Designing a minibinder against Programmed cell death protein 5

Target sequence: MADAKMQQQMQAAQQQSAKIQEMKMKKEAMLKQILSPEANERLTRIGLVKPQMAEKVADMMLRLAGNGQIKSKVTEDQFKGYLEQINKEAKPKTKITFARRRFADEDDDSEDYDDM

Starting binder sequence: SEEIKRMLRMVAYMMQEVIRNIKRIIEMMDRVMESEDDDPAENMRRFMRLMMALDRNQQMLQALMQIQRYLLAQLAAQQ

This is the structural model for those sequences.
């Protein structure tokens, strides 16, 4: 019946949600290796109030670590600096200014990806 | 109504493809985590790219589930 097929599909989706949660726990474990305990506690507190910002800064930390730009555990002061950087980038930027540089024929478009 | 049933079949197909993608991404992430012979920095970048793809697919699955719920409610209202 249609209900049985829908139930099977929902069960498959729930199984994937559990696996996705497992991968998120692995991501958190990697963050603990990158961040000092004080920085990690601040990230946790931010996650309670501004979960989208916490996710953005966590992703930034892991990207920097993957690029080799983090050589020692990130202190709480350094972490606050990255937070301010994300706050500045979260504001709407005047993309029209950069469009004057990019409306030429070149496909020099690097700022839409994780290297930003 | 056959139109709604046709849309439900399309949504179910799309959900199946997204679930397949999620399973494949998770398998690749597990392999990256187990591969210690490769460059650790490159493996970190691979893991993060896979995590981004996983998150996008999870968001798509949630949206499809909401659409499916809506269409099922519309079908019930017409019957």

The site on Programmed cell death protein 5 is mostly helical. Helix 1 of the 79-residue binder runs along the target from Gln9 to Lys26, while helix 2 meets target residues from Met6 to Met30 and a second patch from Asp59 to Gly66. All structures and binding effects described here are computed, not measured. Each mutant is compared with its parent, the best design so far.

1. What happens when I26V and R45F are made together? The calculation disfavors the mutant. In the parent, binder Ile26 rests against target Lys19, and binder Arg45 hydrogen-bonds to the backbone of target Gly66. Valine has less reach and a phenylalanine side chain cannot form that bond, but the mutant has no reliable modelled complex, so neither explanation can be checked.

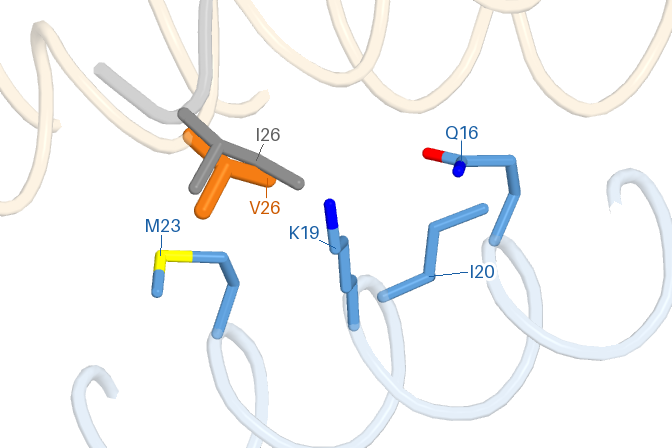
I26V near target Lys19 and Met23, with the old side chain gray, the new one orange and target residues blue. In every panel, a dashed line is a polar contact in that particular model; only those that persist from model to model count as bonds in the text.

2. How does M15L with R45M fare? The calculation is about neutral, and the parent stays. Binder Leu15 lies against target Gln9 as methionine did. Binder Met45 touches target Gly66 without the hydrogen bond, and binder Leu8 picks up target Met6. That bond therefore seems dispensable, unless the other changes compensate.

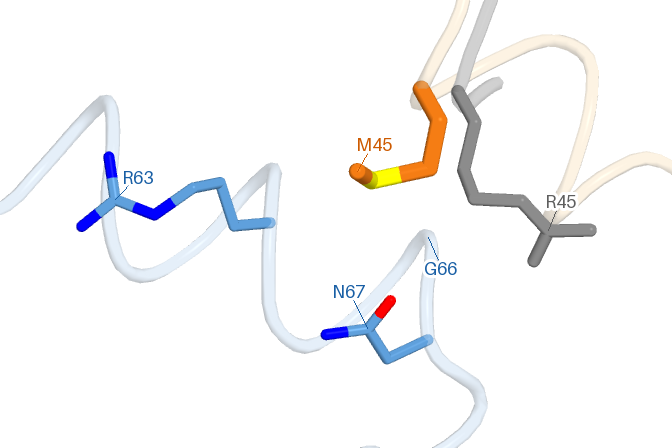
R45M beside target Arg63, Gly66 and Asn67.

3. What do I19V and R49K do? They are disfavored. Binder Ile19, in helix 1, contacts target Gln16 in the parent, whereas binder Arg49, in helix 2, has no consistent partner. Shortening the isoleucine is a plausible cause, though it is not tested alone and the mutant cannot be placed with confidence.

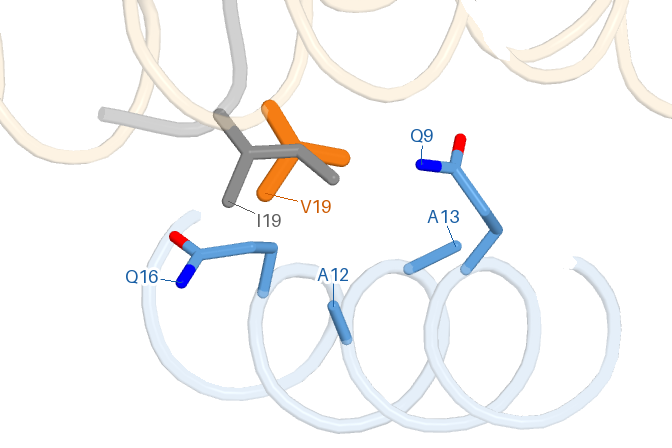
I19V with target Gln9, Ala12, Ala13 and Gln16.

4. How does the combination Q16L, D30W and L61I compare? The parent is favored over it. Binder Gln16 and Leu61 only graze target Gln9 and Ala13, respectively, but binder Asp30 forms a salt bridge with target Lys26. Bulky, uncharged tryptophan cannot keep that pairing, which may contribute; no dependable structure emerges to show it.

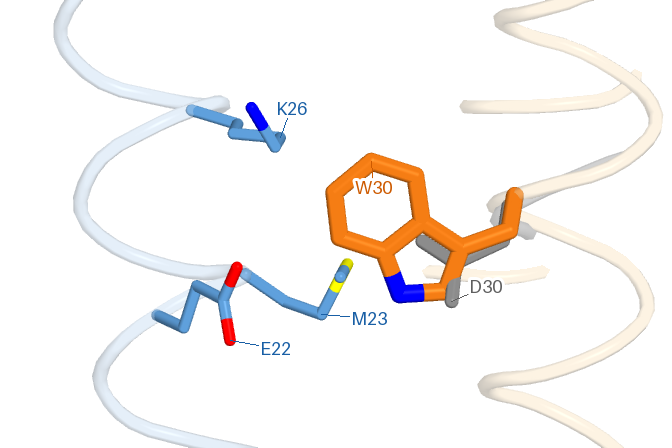
D30W near target Glu22, Met23 and Lys26.

5. What follows from I22A and L72M? This pair is disfavored, and its position on the target is uncertain. In the parent, binder Ile22 sits against target Gln16 and Ile20, and binder Leu72 against target Met6. Methionine remains large and nonpolar, so the packing surface lost with alanine is the likelier problem.

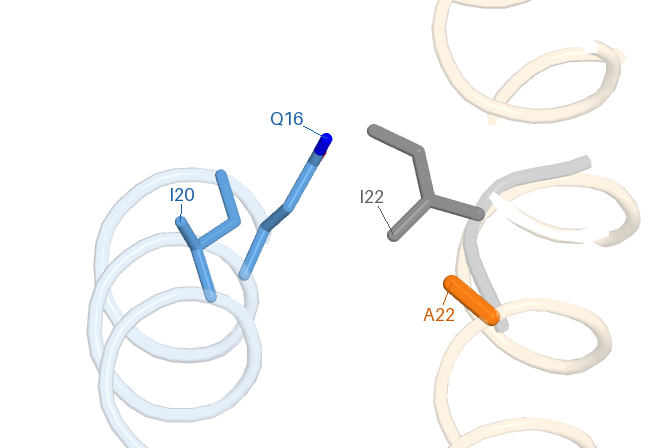
I22A beside target Gln16 and Ile20.

6. Where do M15Y and M51E leave the design? The calculation disfavors them and gives no trustworthy complex. The parent's Met15 contacts target Gln9, and its Met51 contacts target Lys24. Glutamate near lysine might look attractive, but lysine's long hydrocarbon stem can suit a nonpolar neighbor. The tyrosine ring could also fit poorly.

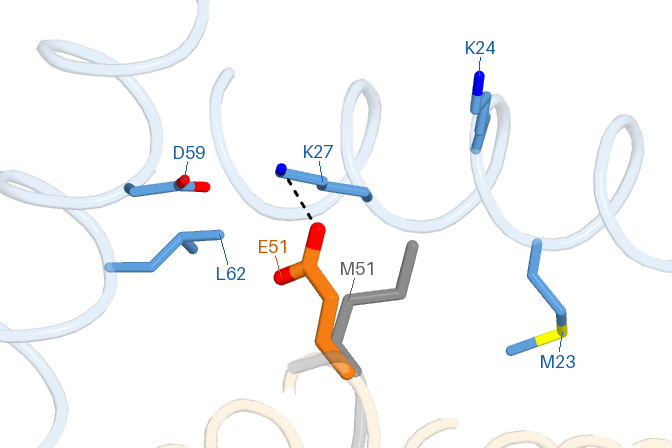
M51E among target Met23, Lys24, Lys27, Asp59 and Leu62.

7. What is the effect of L54I with L61D? The mutant is disfavored. In the parent's helix 2, Leu54 nestles against target Ile20 and Met23, and Leu61 brushes target Ala13. Different branching at 54, or a charge facing alanine at 61, could disturb these nonpolar contacts, although the mutant's placement is too uncertain to tell.

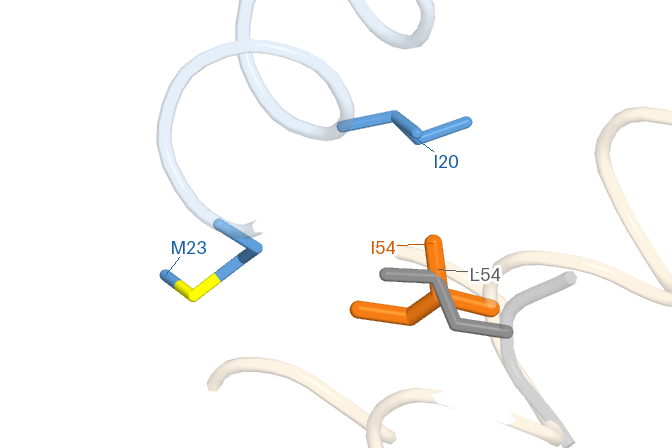
L54I near target Ile20 and Met23, with the mutant laid onto the parent's pose.

8. What comes of Q16N and L61M? The calculation favors this mutant, which becomes the parent. Binder Asn16 hydrogen-bonds to target Gln9, which the glutamine hardly touched, suggesting that the shorter amide is better positioned. Binder Met61 still only skims target Ala13. Binder Ile19 adds contact with target Gln9 and a backbone hydrogen bond to target Gln16, while binder Lys23 loses its contact there. Neither substitution can be credited alone.

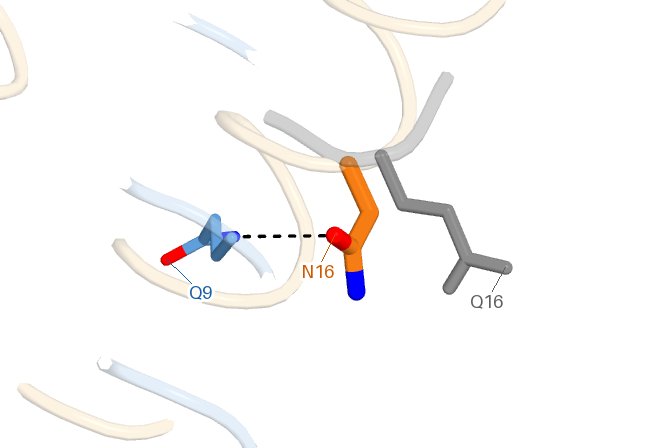
Q16N beside target Gln9.

9. How do D30E and R49D perform? They are favored, and both carry forward. In this parent, binder Asp30 only lightly touches target Lys19, Met23 and Lys26. Glutamate, one carbon longer, makes a salt bridge with target Lys19 and leans on target Met23. Binder position 49 has no stable contact before or after, so contacts do not explain any contribution from its charge reversal.

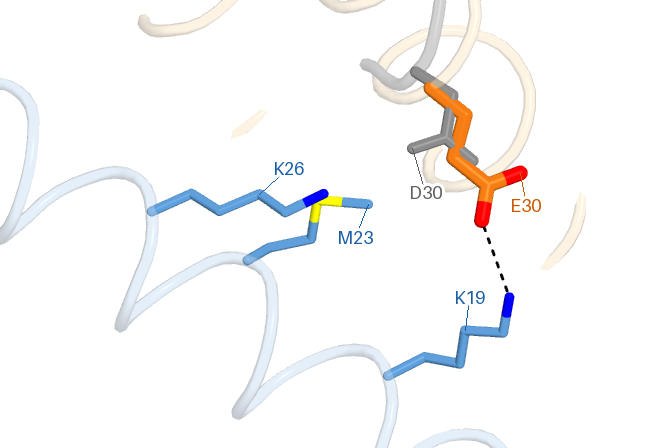
D30E with target Lys19, Met23 and Lys26.

10. What about M15I together with Q58E? This mutant is favored and replaces the parent. Binder Ile15 keeps the contact with target Gln9. Binder Glu58, shaped much like glutamine, stays against target Ile20 and adds a salt bridge to target Lys24, a plausible source of the gain. Binder Ile19 leaves target Gln16 as binder Lys23 returns to it, and binder Ile19 and Met65 both reach target Ala13. Binder Glu30 loses its salt bridge, which thus appears nonessential.

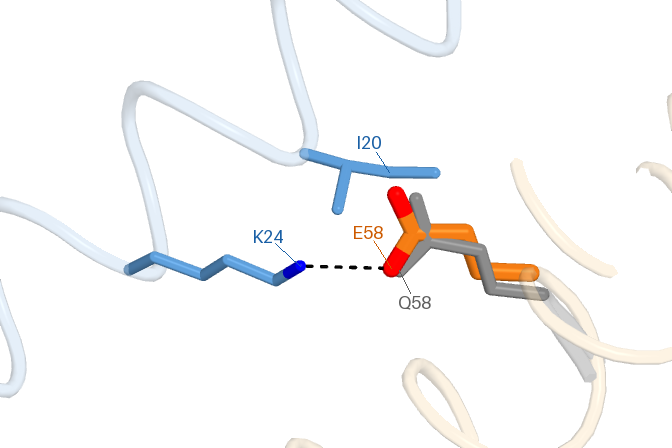
Q58E beside target Ile20 and Lys24.

11. How does the design respond to I26T and F47L? The calculation strongly disfavors the pair. Binder Thr26 still meets target Lys19 and adds target Met23. However, binder Phe47 lies against target Lys27 and Met30, while the smaller Leu47 holds no lasting contact. Nearby, binder Ala41 and Met44 lose target Gly66 and Ala65, respectively. This points to the missing ring, though the more polar threonine may share responsibility.

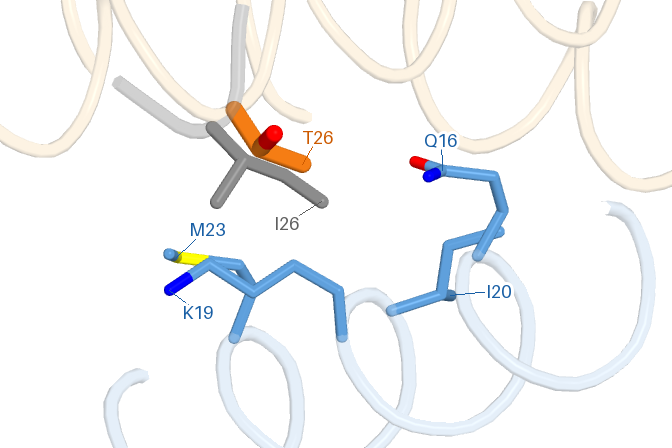
I26T with target Gln16, Lys19, Ile20 and Met23.

12. What results from I15L and L72M? The calculation has no clear preference, so the parent remains. Binder position 15 still contacts target Gln9, and position 72 still contacts target Met6. Both seem to accept nonpolar side chains of similar size.

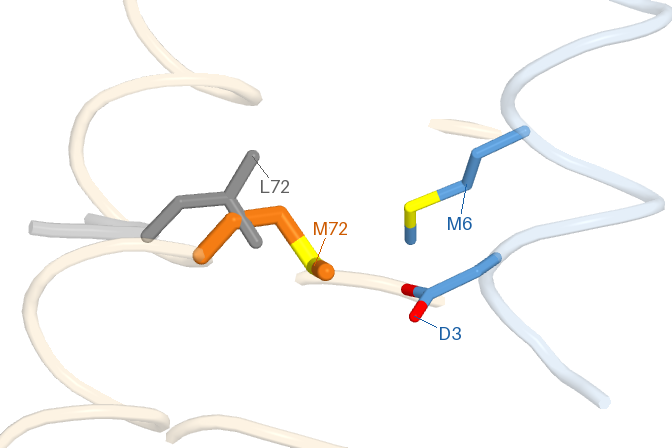
L72M near target Asp3 and Met6.

13. What do I22L, F47S and L72W yield together? They are strongly disfavored, with no credible bound arrangement. In the parent, these positions touch target Gln16 and Ile20, Lys27 and Met30, and Met6, respectively. Small, polar serine cannot cover what phenylalanine covers, which echoes mutant 11, but altered branching at 22 or added bulk at 72 could also matter.

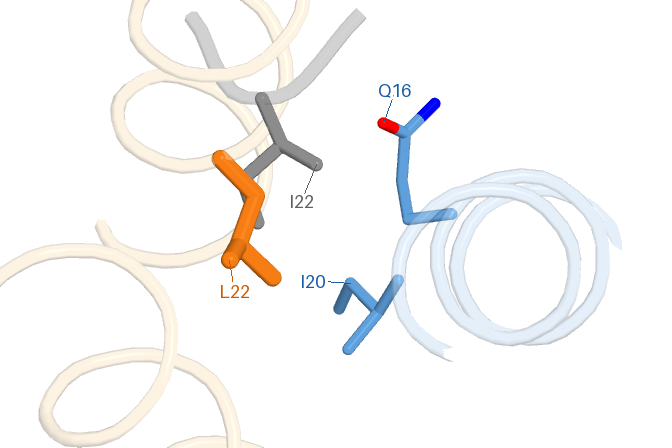
I22L beside target Gln16 and Ile20.

14. How do M44I and M48L, a turn apart in helix 2, compare with the parent? They are neither favored nor disfavored and are not kept. Binder Met44 spans target Met30, Leu62, Ala65 and Gly66, whereas Ile44 retains only Leu62. Binder Leu48 keeps target Asp59 and Leu62 and trades target Lys27 for Arg63. Preserving nonpolar contact around target Leu62 may be enough.

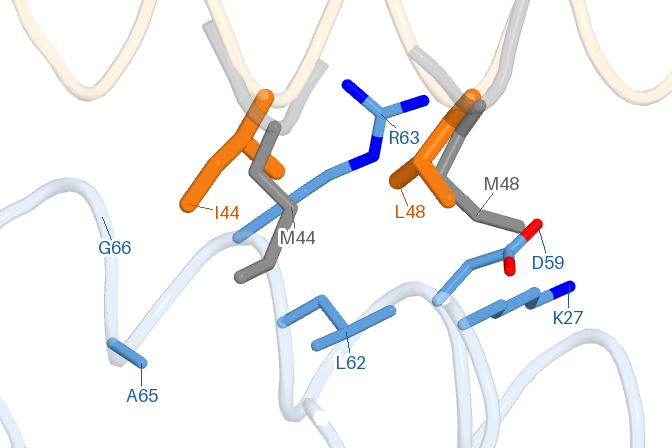
M44I and M48L near target Asp59, Leu62, Arg63 and Gly66, with the parent laid onto the mutant's pose.

15. What happens with I19T and E42M? The result is disfavored. Binder Ile19 covers target Ala12 and Ala13; the smaller, polar Thr19 instead has a backbone hydrogen bond to target Gln16. Binder Ala12, Ile15 and Asn16 all lose their interactions with target Gln9. Since binder position 42 scarcely reaches target Gly66 either way, a loosening of helix 1 is the likelier explanation.

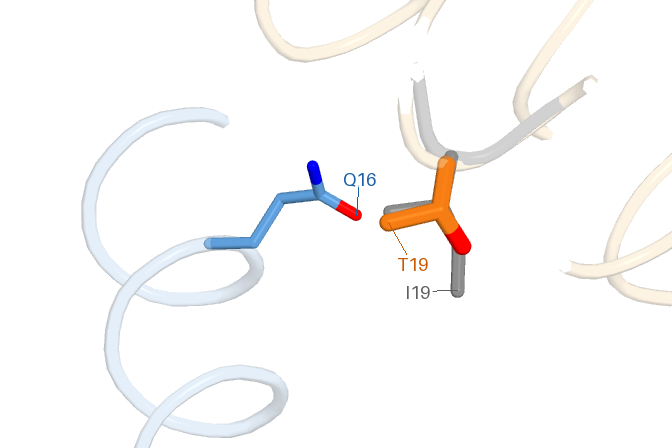
I19T beside target Gln16, with the parent laid onto the mutant's pose.

16. What is the outcome of P40F, M44I and M51F? The calculation favors the mutant, and all three substitutions are kept. Binder Pro40 has no regular partner, but Phe40 reaches target Gln33 and Ile34, extending the interface. Binder Ile44 this time retains all the methionine's partners, and binder Phe51 likewise keeps target Met23, Lys24 and Lys27. Binder Phe47 adds target Lys26, and binder Asp55 no longer lies close to the like-charged target Glu55. The new aromatic contact is an appealing explanation, but it is not isolated.

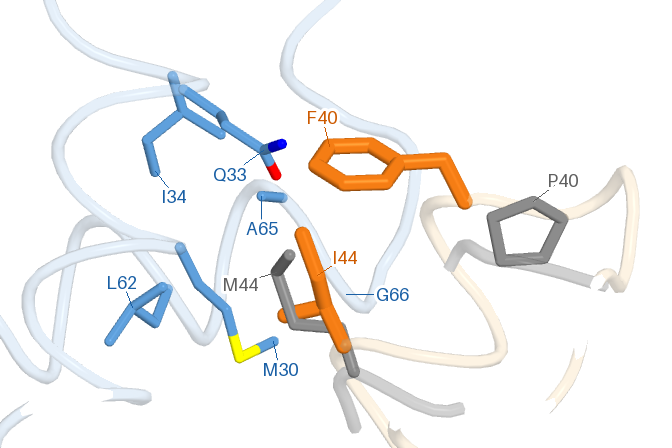
M44I and P40F with target Met30, Gln33, Ile34 and Leu62.

Mutant 16 is the best design overall and is strongly favored over the start, with a confidently predicted interface. It carries M15I, Q16N, D30E, P40F, M44I, R49D, M51F, Q58E and L61M.

Final binder sequence: SEEIKRMLRMVAYMINEVIRNIKRIIEMMERVMESEDDDFAENIRRFMDLFMALDRNEQMMQALMQIQRYLLAQLAAQQ

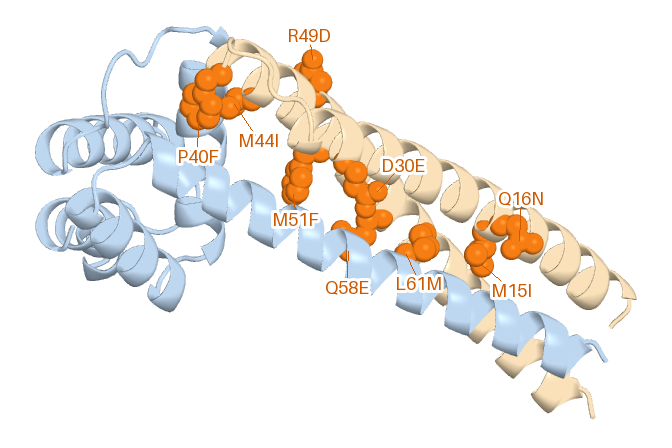
The final complex, with the target pale blue, the binder pale orange and side chains that differ from the start as orange spheres.

For this target, the predictions favor broad nonpolar packing along both binder helices, although every substitution comes in combination and individual roles are inferred. On helix 2, they favor phenylalanine at 47 against target Lys27 and Met30, large nonpolar residues at 40 and 51, and leucine at 54 against target Ile20 and Met23. On helix 1, they favor keeping isoleucine at 19, 22 and 26. Binder positions 15, 44, 48 and 72 appear to tolerate exchanges among medium-sized nonpolar side chains.

The favored designs also have well-placed polar groups: binder Asn16 pairs with target Gln9, and binder Glu58 with target Lys24. Binder Asp49 forms a salt bridge with target Arg63 in the final model, though not when first introduced. The predictions argue against shrinking the helix 1 isoleucines, placing acids at binder positions 51 or 61 and, above all, removing the ring of binder Phe47.